The target is a putative GAF sensor protein from Verrucomicrobiota, with the sequence: MPLPSDLQSAVATGDLSTVLGAALIHFDCQAGTIHLLRDGVLKIAAHKNIPPPVVQIVETVPIGKGIAGLAAQRLEAVTICNLQTDNSGQAKPGAKATGMEGSLAVPMLAQGKLRGVIGIAKASAYDWPQAETDLLTQVAGALAERLPQE

The starting design is a 92-residue minibinder: NERAALMKAVRRVLKRNAGKDRTVPIIALILKDTALEFYEEMGIKLSKRKKALIKRLAEESALLVGLLLKNIDNEEELHDLAMAIVDEVDKN

In silico complex, binder last:
């Protein structure tokens, strides 16, 4: 299944910042990161719209920490909604009214091997459709295949 | 000193919000209030413009807490993020 032309063009450059920028535009997101797997932890390699002092705080992300660390641990897309839906069917009164912000993280897999994580975030509540999580995962996989071999 | 004043604000704001779910809006509120209470503890009066900048930086930073971190209740992590907001405000 081919990528939309904007995403395909960005991935073809092999440039992390270009791919991240295209993803933010395509998915109407306000901030994002790409982390690469280095020595068993995620190291930030590209970011957009993150204040510089905050970048230092998120420079290294352990596997399993936050949405990005969970995407790396589970090898699948993770959203805020996925984390907070621990049981079906028992929504508490007022649960629908929470203004949860929309975050999505997807693993960058090449031949089943984790290379990194792409994370993007909206400033407003958003339930990520499966088609959009699949598309960003496809972008991440295509980018992962273009990273230098060890 | 500045570290003691900020840590006092951190502890007060965390205690005040102990029973609230850590949604992005609540995380933004925690960050905003921590920075504002730091300036109050230091006796520094803020213009309307600087208060608005604190609010904006807190909101932007809150998006990243959920994406990359999971423990805003860690006093040192909140302190460091709140200090980064204060540093940015002081530059402008």
């Amino acid at each position: 299944m081919p990528l939309p032309s904007d995403l395909q063009s960005a991935v073809a450059t092999g440039d992390l910042s270009t791919v991240l920028g295209a993803a933010l535009i395509h998915f109407d997101c306000q901030a994002g990161t790409i982390h690469l797997l280095r020595d068993g932890v995620l190291k930030i390699a590209a970011h957009k719209n993150i204040p510089p002092p905050v970048v230092q705080i998120v420079e290294t992300v352990p596997i399993g920490k936050g949405i990005a660390g969970l995407a790396a641990q589970r090898l699948e897309a993770v959203t805020i909604c996925n984390l907070q839906t621990d049981n079906s069917g028992q929504a508490k009164p007022g649960a629908k009214a929470t203004g949860m912000e929309g975050s999505l993280a997807v693993p960058m897999l090449a031949q089943g091997k984790l290379r990194g994580v792409i994370g993007i975030a909206k400033a407003s509540a958003y339930d990520w459709p499966q088609a959009e999580t699949d598309l960003l995962t496809q972008v991440a996989g295509a980018l992962a295949e273009r990273l230098p071999q060890e | 000193n500045e570290r003691a004043a900020l840590m006092k604000a951190v502890r007060r704001v965390l205690k005040r919000n102990a029973g609230k779910d850590r949604t992005v809006p609540i995380i933004a509120l925690i960050l905003k209030d921590t920075a504002l209470e730091f300036y109050e503890e230091m006796g520094i009066k803020l213009s309307k413009r600087k208060k608005a900048l604190i609010k904006r930086l807190a909101e932007e930073s809150a998006l990243l807490v959920g994406l990359l971190l999971k423990n805003i209740d860690n006093e040192e992590e909140l302190h460091d993020l709140a200090m980064a907001i204060v540093d940015e405000v002081d530059k402008n």

The site on the target combines a hydrophobic stretch (Ile50, Pro51, Pro53, Val54, Ile57, Val58), the segment from Lys65 to Ala68, strand residues including Ser103 and Gly119, and a loop around Met100. The binder initially engages it mainly through Leu63, Leu64, Leu67 and Leu68 of helix 3, and Leu81 and Ala84 of helix 4. Each variant is made from, and compared with, the best design so far, called the parent. All structures and binding outcomes are computed, and none has experimental support.

## Variant 1: positions 66 and 67

With p.Gly66Phe and p.Leu67Ile in helix 3, predicted binding ends up worse. In the parent, Gly66 only grazes the target, while Leu67 forms backbone hydrogen bonds with target Ile67 and Ala68 and rests against Ser103 and Gly119. The variant cannot be placed reliably. Added bulk at 66 or β-branching at 67 could spoil the fit, but their effects are not separated.

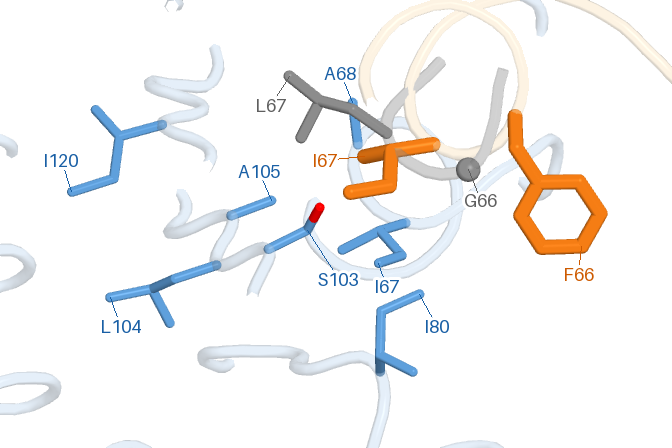
Binder changes p.Gly66Phe and p.Leu67Ile laid onto the parent's pose, with old side chains gray, new ones orange and target residues, including Ile67, Ala68 and Ser103, blue. Here and below, any dashes link polar atoms that lie close in one sampled model; the description keeps to bonds found in a majority of the models.

## Variant 2: positions 68 and 81

The pair p.Leu68Asp and p.Leu81Val seems to hurt modelled binding. The parent's leucines contact target Val58 and Val54, respectively, and the variant yields no dependable complex. Burying a carboxylate against valine is a plausible cost, although the shorter side chain at 81 may also contribute.

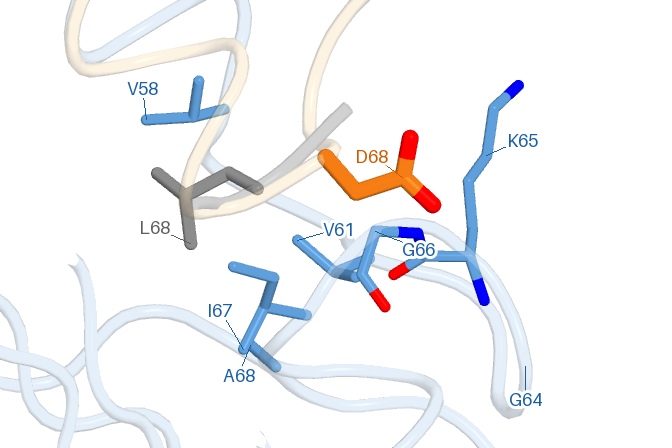
Binder p.Leu68Asp laid onto the parent's pose, near target Val58, Val61 and Ala68.

## Variant 3: position 24

The p.Val24Leu variant shows essentially unchanged predicted binding. On helix 2, valine just reaches target Met100 and Glu101, whereas the longer leucine lies against both and against Ala123. Binder Leu67 meanwhile loses its backbone bond to target Ala68, which may offset the added contact. The parent stays.

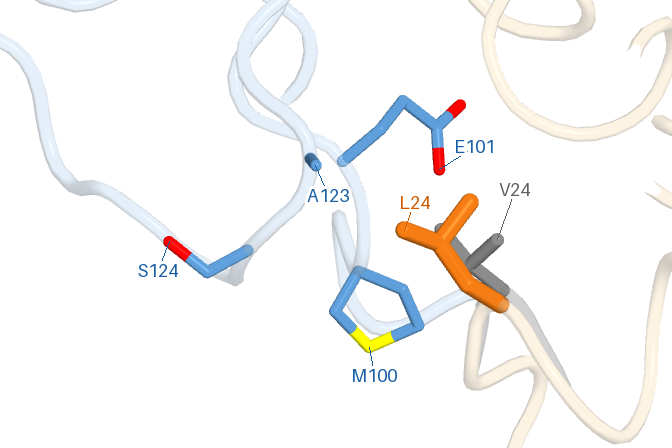
Binder p.Val24Leu beside target Met100, Glu101 and Ala123, with the parent laid onto the new pose.

## Variant 4: position 25

As for p.Pro25Asn, the binder is expected to bind about as well as before. Neither residue at this helix 2 position makes lasting contact with the target, which probably explains the indifference. Binder Arg22 gains contact with target Ala97, but the change is not kept.

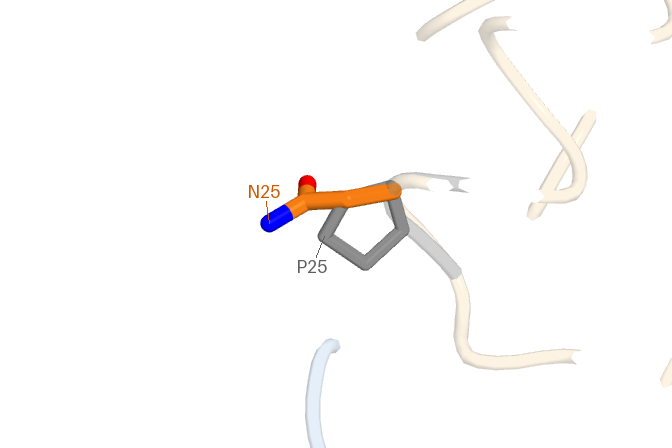
Binder p.Pro25Asn, with the parent laid onto the new pose and no target residue near enough to draw.

## Variant 5: position 70

The change p.Lys70Tyr seems not to matter for computed binding. The binder's loop lysine lies against target Lys65, which the tyrosine ring only brushes. Elsewhere, binder Leu64 gains target Pro51, and binder Leu67 trades its backbone bond to target Ala68 for one to Ser103. These shifts apparently balance, and the parent is retained.

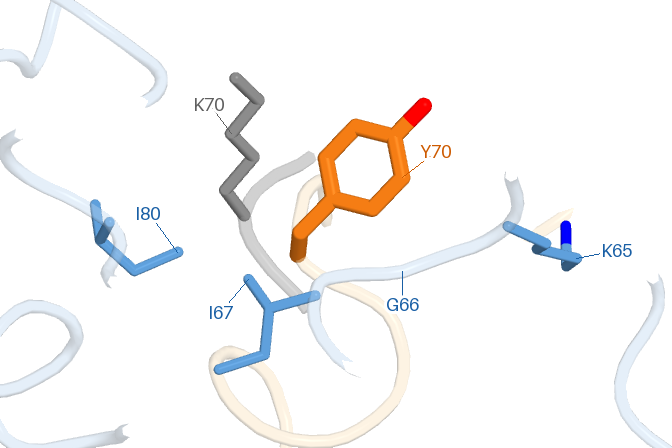
Binder p.Lys70Tyr near target Lys65, Gly66 and Ile80, with the parent laid onto the new pose.

## Variant 6: position 68

The p.Leu68Phe variant shows far better predicted binding and becomes the parent. Where leucine meets target Val58, phenylalanine also reaches Thr33, His35 and Ala68. The broad, nonpolar ring probably fills space that leucine leaves open between the target's helix and strands. Binder Leu64 also gains contact with target Pro51, as do binder Leu81 and Ile85 with target Pro53.

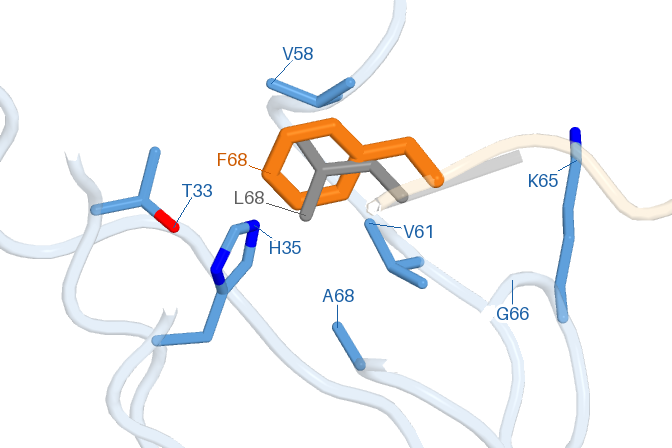
Binder p.Leu68Phe among target Thr33, His35, Val58 and Ala68.

## Variant 7: position 69

With p.Leu69Gly, modelled binding ends up worse, and the change is set aside. In the loop after helix 3, leucine lightly touches target Ile57, Lys65 and Gly66. Glycine makes a backbone hydrogen bond to that lysine, but binder Leu63 loses target Lys122 and binder Leu81 loses target Pro53. In this parent, the bond may not repay the lost packing and added flexibility.

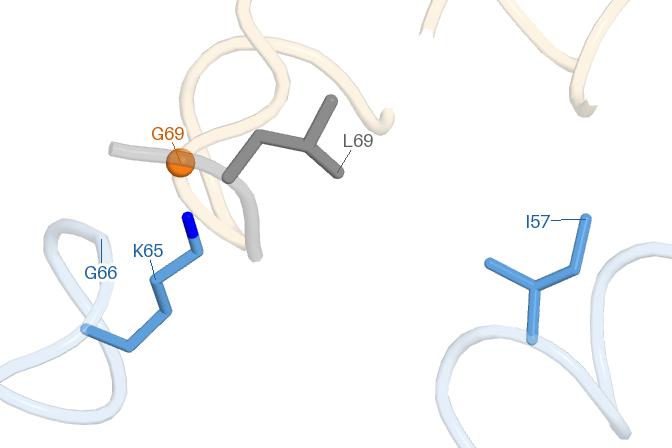
Binder p.Leu69Gly beside target Ile57, Lys65 and Gly66.

## Variant 8: positions 64 and 67

Together, p.Leu64Phe and p.Leu67Tyr seem to help predicted binding, and both pass into the parent. Binder Phe64 keeps leucine's contacts with target Ile50, Pro51 and Val54 and adds Ala31 and Met100, all nonpolar partners suited to a ring. Binder Tyr67 retains leucine's packing and hydrogen-bonds to the backbone of target Gly119, although the bond to target Ala68 goes.

Nearby, binder Leu63 leaves target Lys122 and Ala123 for a backbone bond with Met100, and binder Gly66 loses its bond with target Ile67. The larger side chains may fill the site more completely, but neither can be credited alone.

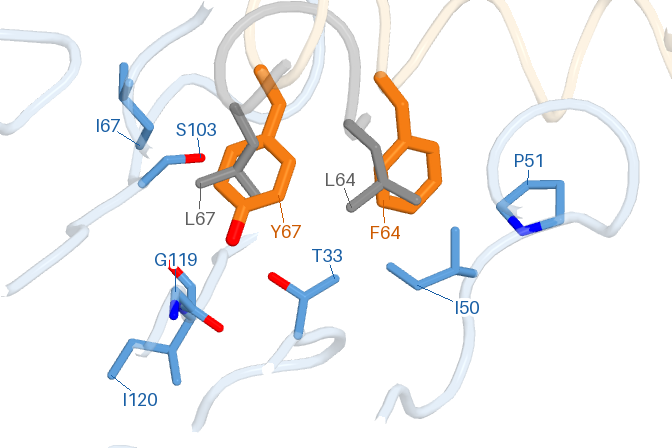
Binder p.Leu64Phe and p.Leu67Tyr with target Ile50, Pro51, Ile67, Ser103 and Gly119.

## Variant 9: position 81

The p.Leu81Pro variant shows poorer computed binding and is dropped. Leucine spans target Pro53 and Ile57, whereas proline reaches only Ile57. Proline also lacks the amide hydrogen that a helix uses, so it may distort helix 4. A wider disturbance would fit the loss of binder Tyr67's hydrogen bonds to target Ile67 and Gly119.

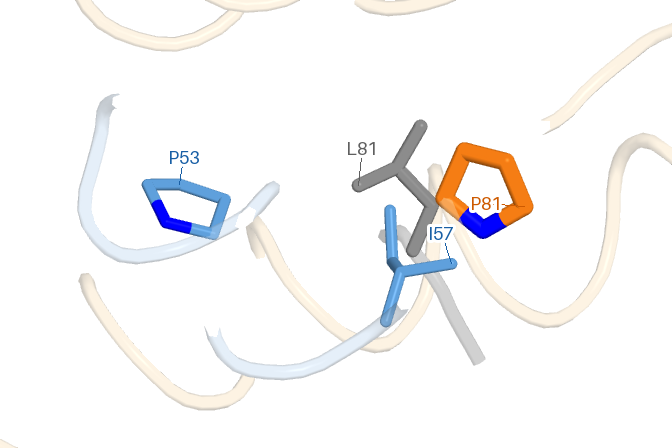
Binder p.Leu81Pro beside target Pro53 and Ile57.

## Variant 10: position 70

As for p.Lys70Ile, the binder is predicted to bind better, giving a new parent. Lysine here only skims target Gly64, Lys65 and Gly66, while isoleucine settles against target Ile57. Binder Glu77 gains a salt bridge with target Lys65, and binder Leu69 meets target Gly66, although binder Tyr67 loses its backbone bond with target Ile67 and its packing against Gly119. The benefit may come from reaching a hydrophobic partner, which tyrosine at 70 does not do in the earlier parent.

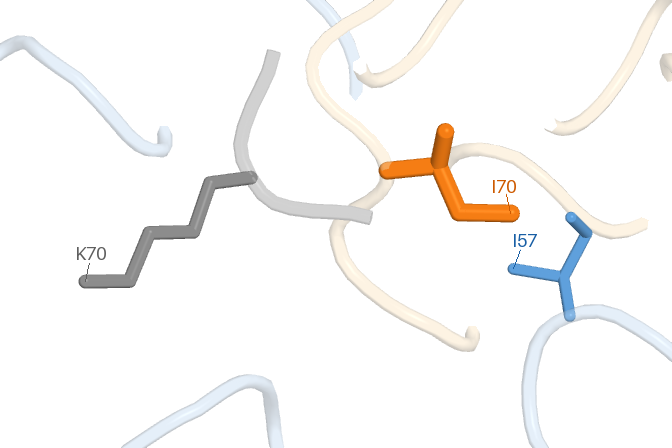
Binder p.Lys70Ile beside target Ile57, with the parent laid onto the new pose.

## Variant 11: position 69

In the present parent, p.Leu69Gly seems to help modelled binding and is carried forward. Leucine's contacts with target Gly66 and Leu83 give way to a backbone hydrogen bond to target Lys65. Binder Tyr67 recovers its backbone bond with target Ile67, while binder Phe68 loses target Thr33. The Lys65 bond also forms in variant 7, so it cannot alone explain the reversal. A flexible loop perhaps pays only with the new residues at 64, 67 or 70.

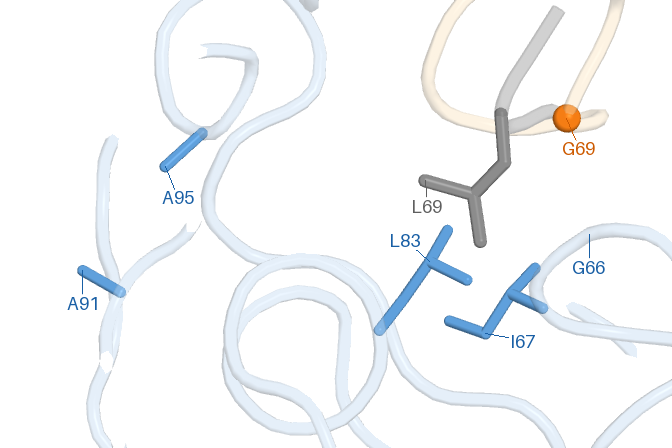
Binder p.Leu69Gly near target Gly66, Ile67 and Leu83.

## Variant 12: positions 60 and 64

The variant combining p.Glu60Pro and p.Phe64Met shows poorer predicted binding and is not retained. Binder position 60 touches target Pro51 either way. Methionine keeps target Pro51, Val54 and Met100 but loses the ring's contacts with Ala31 and Ile50. Reduced packing, proline strain in helix 3, or both could be responsible.

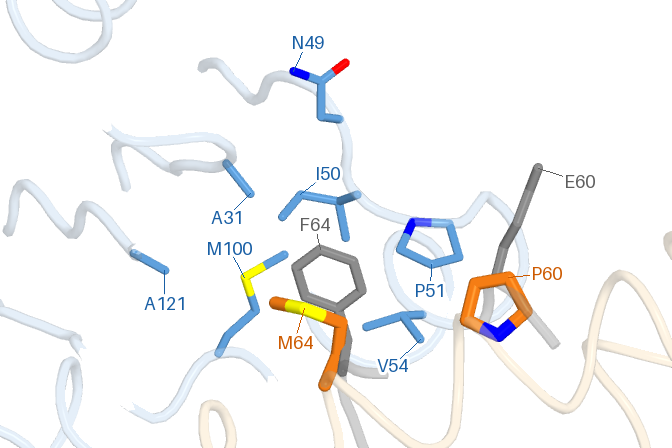
Binder p.Glu60Pro and p.Phe64Met with target Ala31, Ile50, Pro51, Val54 and Met100.

## Variant 13: position 60

With p.Glu60Asp, expected binding ends up much as before, and the parent stands. Aspartate preserves both the charge and the contact with target Pro51, suggesting that glutamate's extra length adds little.

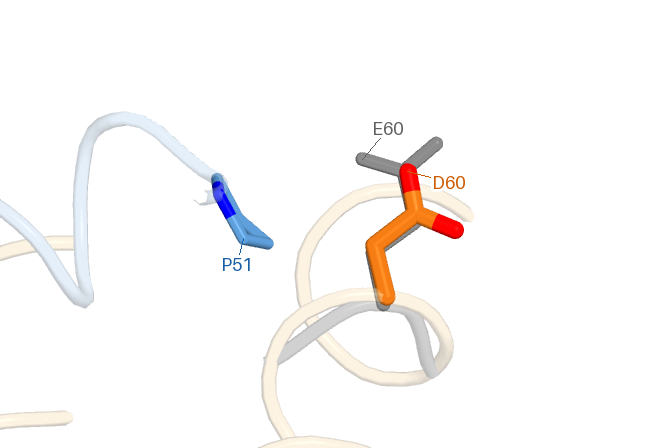
Binder p.Glu60Asp beside target Pro51.

## Variant 14: position 66

The change p.Gly66Tyr seems to make little difference to predicted binding and is not adopted. Glycine lies at the fringe of target Leu83, Ala97 and Thr98. Tyrosine rests on Thr98, and binder Leu63 gains target Met100. This tolerance of a ring hints that p.Leu67Ile is the difficulty in variant 1, though both parent and ring differ.

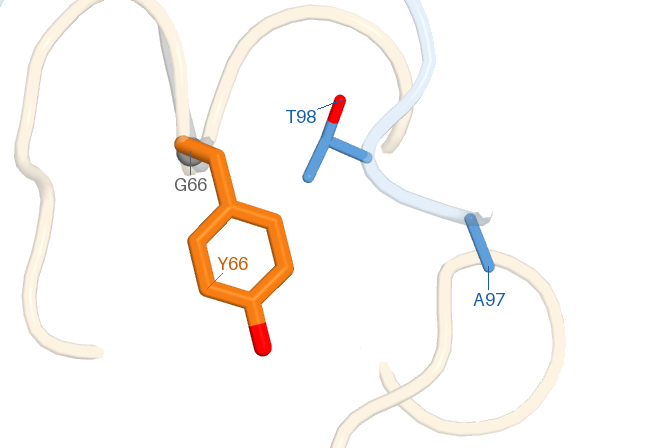
Binder p.Gly66Tyr beside target Ala97 and Thr98.

## Variant 15: position 84

The p.Ala84His variant shows roughly unchanged modelled binding, so alanine remains. Histidine keeps this helix 4 position's contacts with target Pro53 and Gln56 and adds Ile57. Binder Asp87, however, loses its hydrogen bond to target Gln56, possibly cancelling the gain.

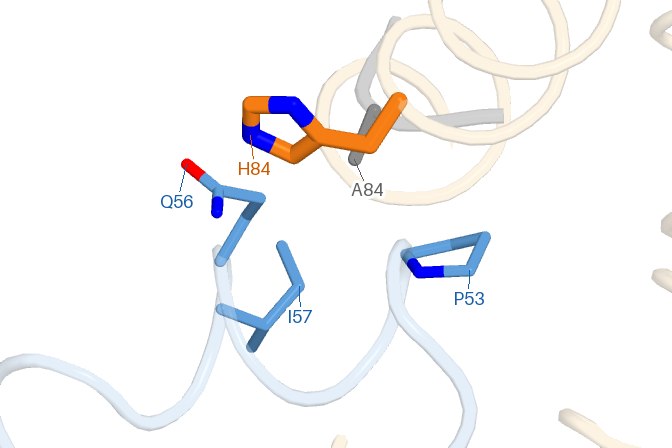
Binder p.Ala84His beside target Pro53, Gln56 and Ile57.

## The resulting design

The best design is variant 11, which carries p.Leu64Phe, p.Leu67Tyr, p.Leu68Phe, p.Leu69Gly and p.Lys70Ile. Its interface is modelled with confidence, and its predicted binding is far better than that of the starting design.

Its sequence is: NERAALMKAVRRVLKRNAGKDRTVPIIALILKDTALEFYEEMGIKLSKRKKALIKRLAEESALFVGYFGINIDNEEELHDLAMAIVDEVDKN

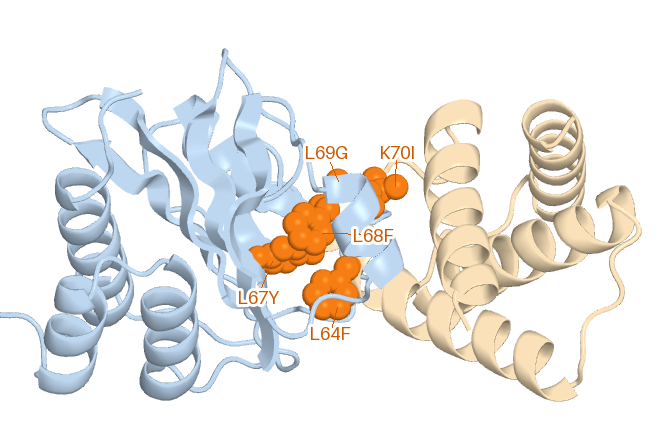
The final complex, with the target pale blue, the binder pale orange and side chains that differ from the start as orange spheres.

Against this target, the predictions favor an aromatic face on binder helix 3. Phe68, the largest gain from a single change, lies against target Val54 and Val58. Binder Phe64 and Tyr67 are favored as a pair, the first covering the nonpolar patch around target Ile50, the second meeting target Ile67, Ser103 and Ala121. In the following loop, they favor isoleucine at 70 against target Ile57 and, with these neighbours in place, glycine at 69. Helix 4 contributes Leu81 against target Pro53 and Ile57, with acidic binder residues Glu77 and Asp87 pairing with target Lys65 and Gln56.

The single changes tried at binder positions 24, 25, 60, 66 and 84 bring no predicted advantage, even where they add contact. The models disfavor proline at 81 and, less certainly because they come in paired changes, aspartate at 68, isoleucine at 67, methionine at 64 and proline at 60.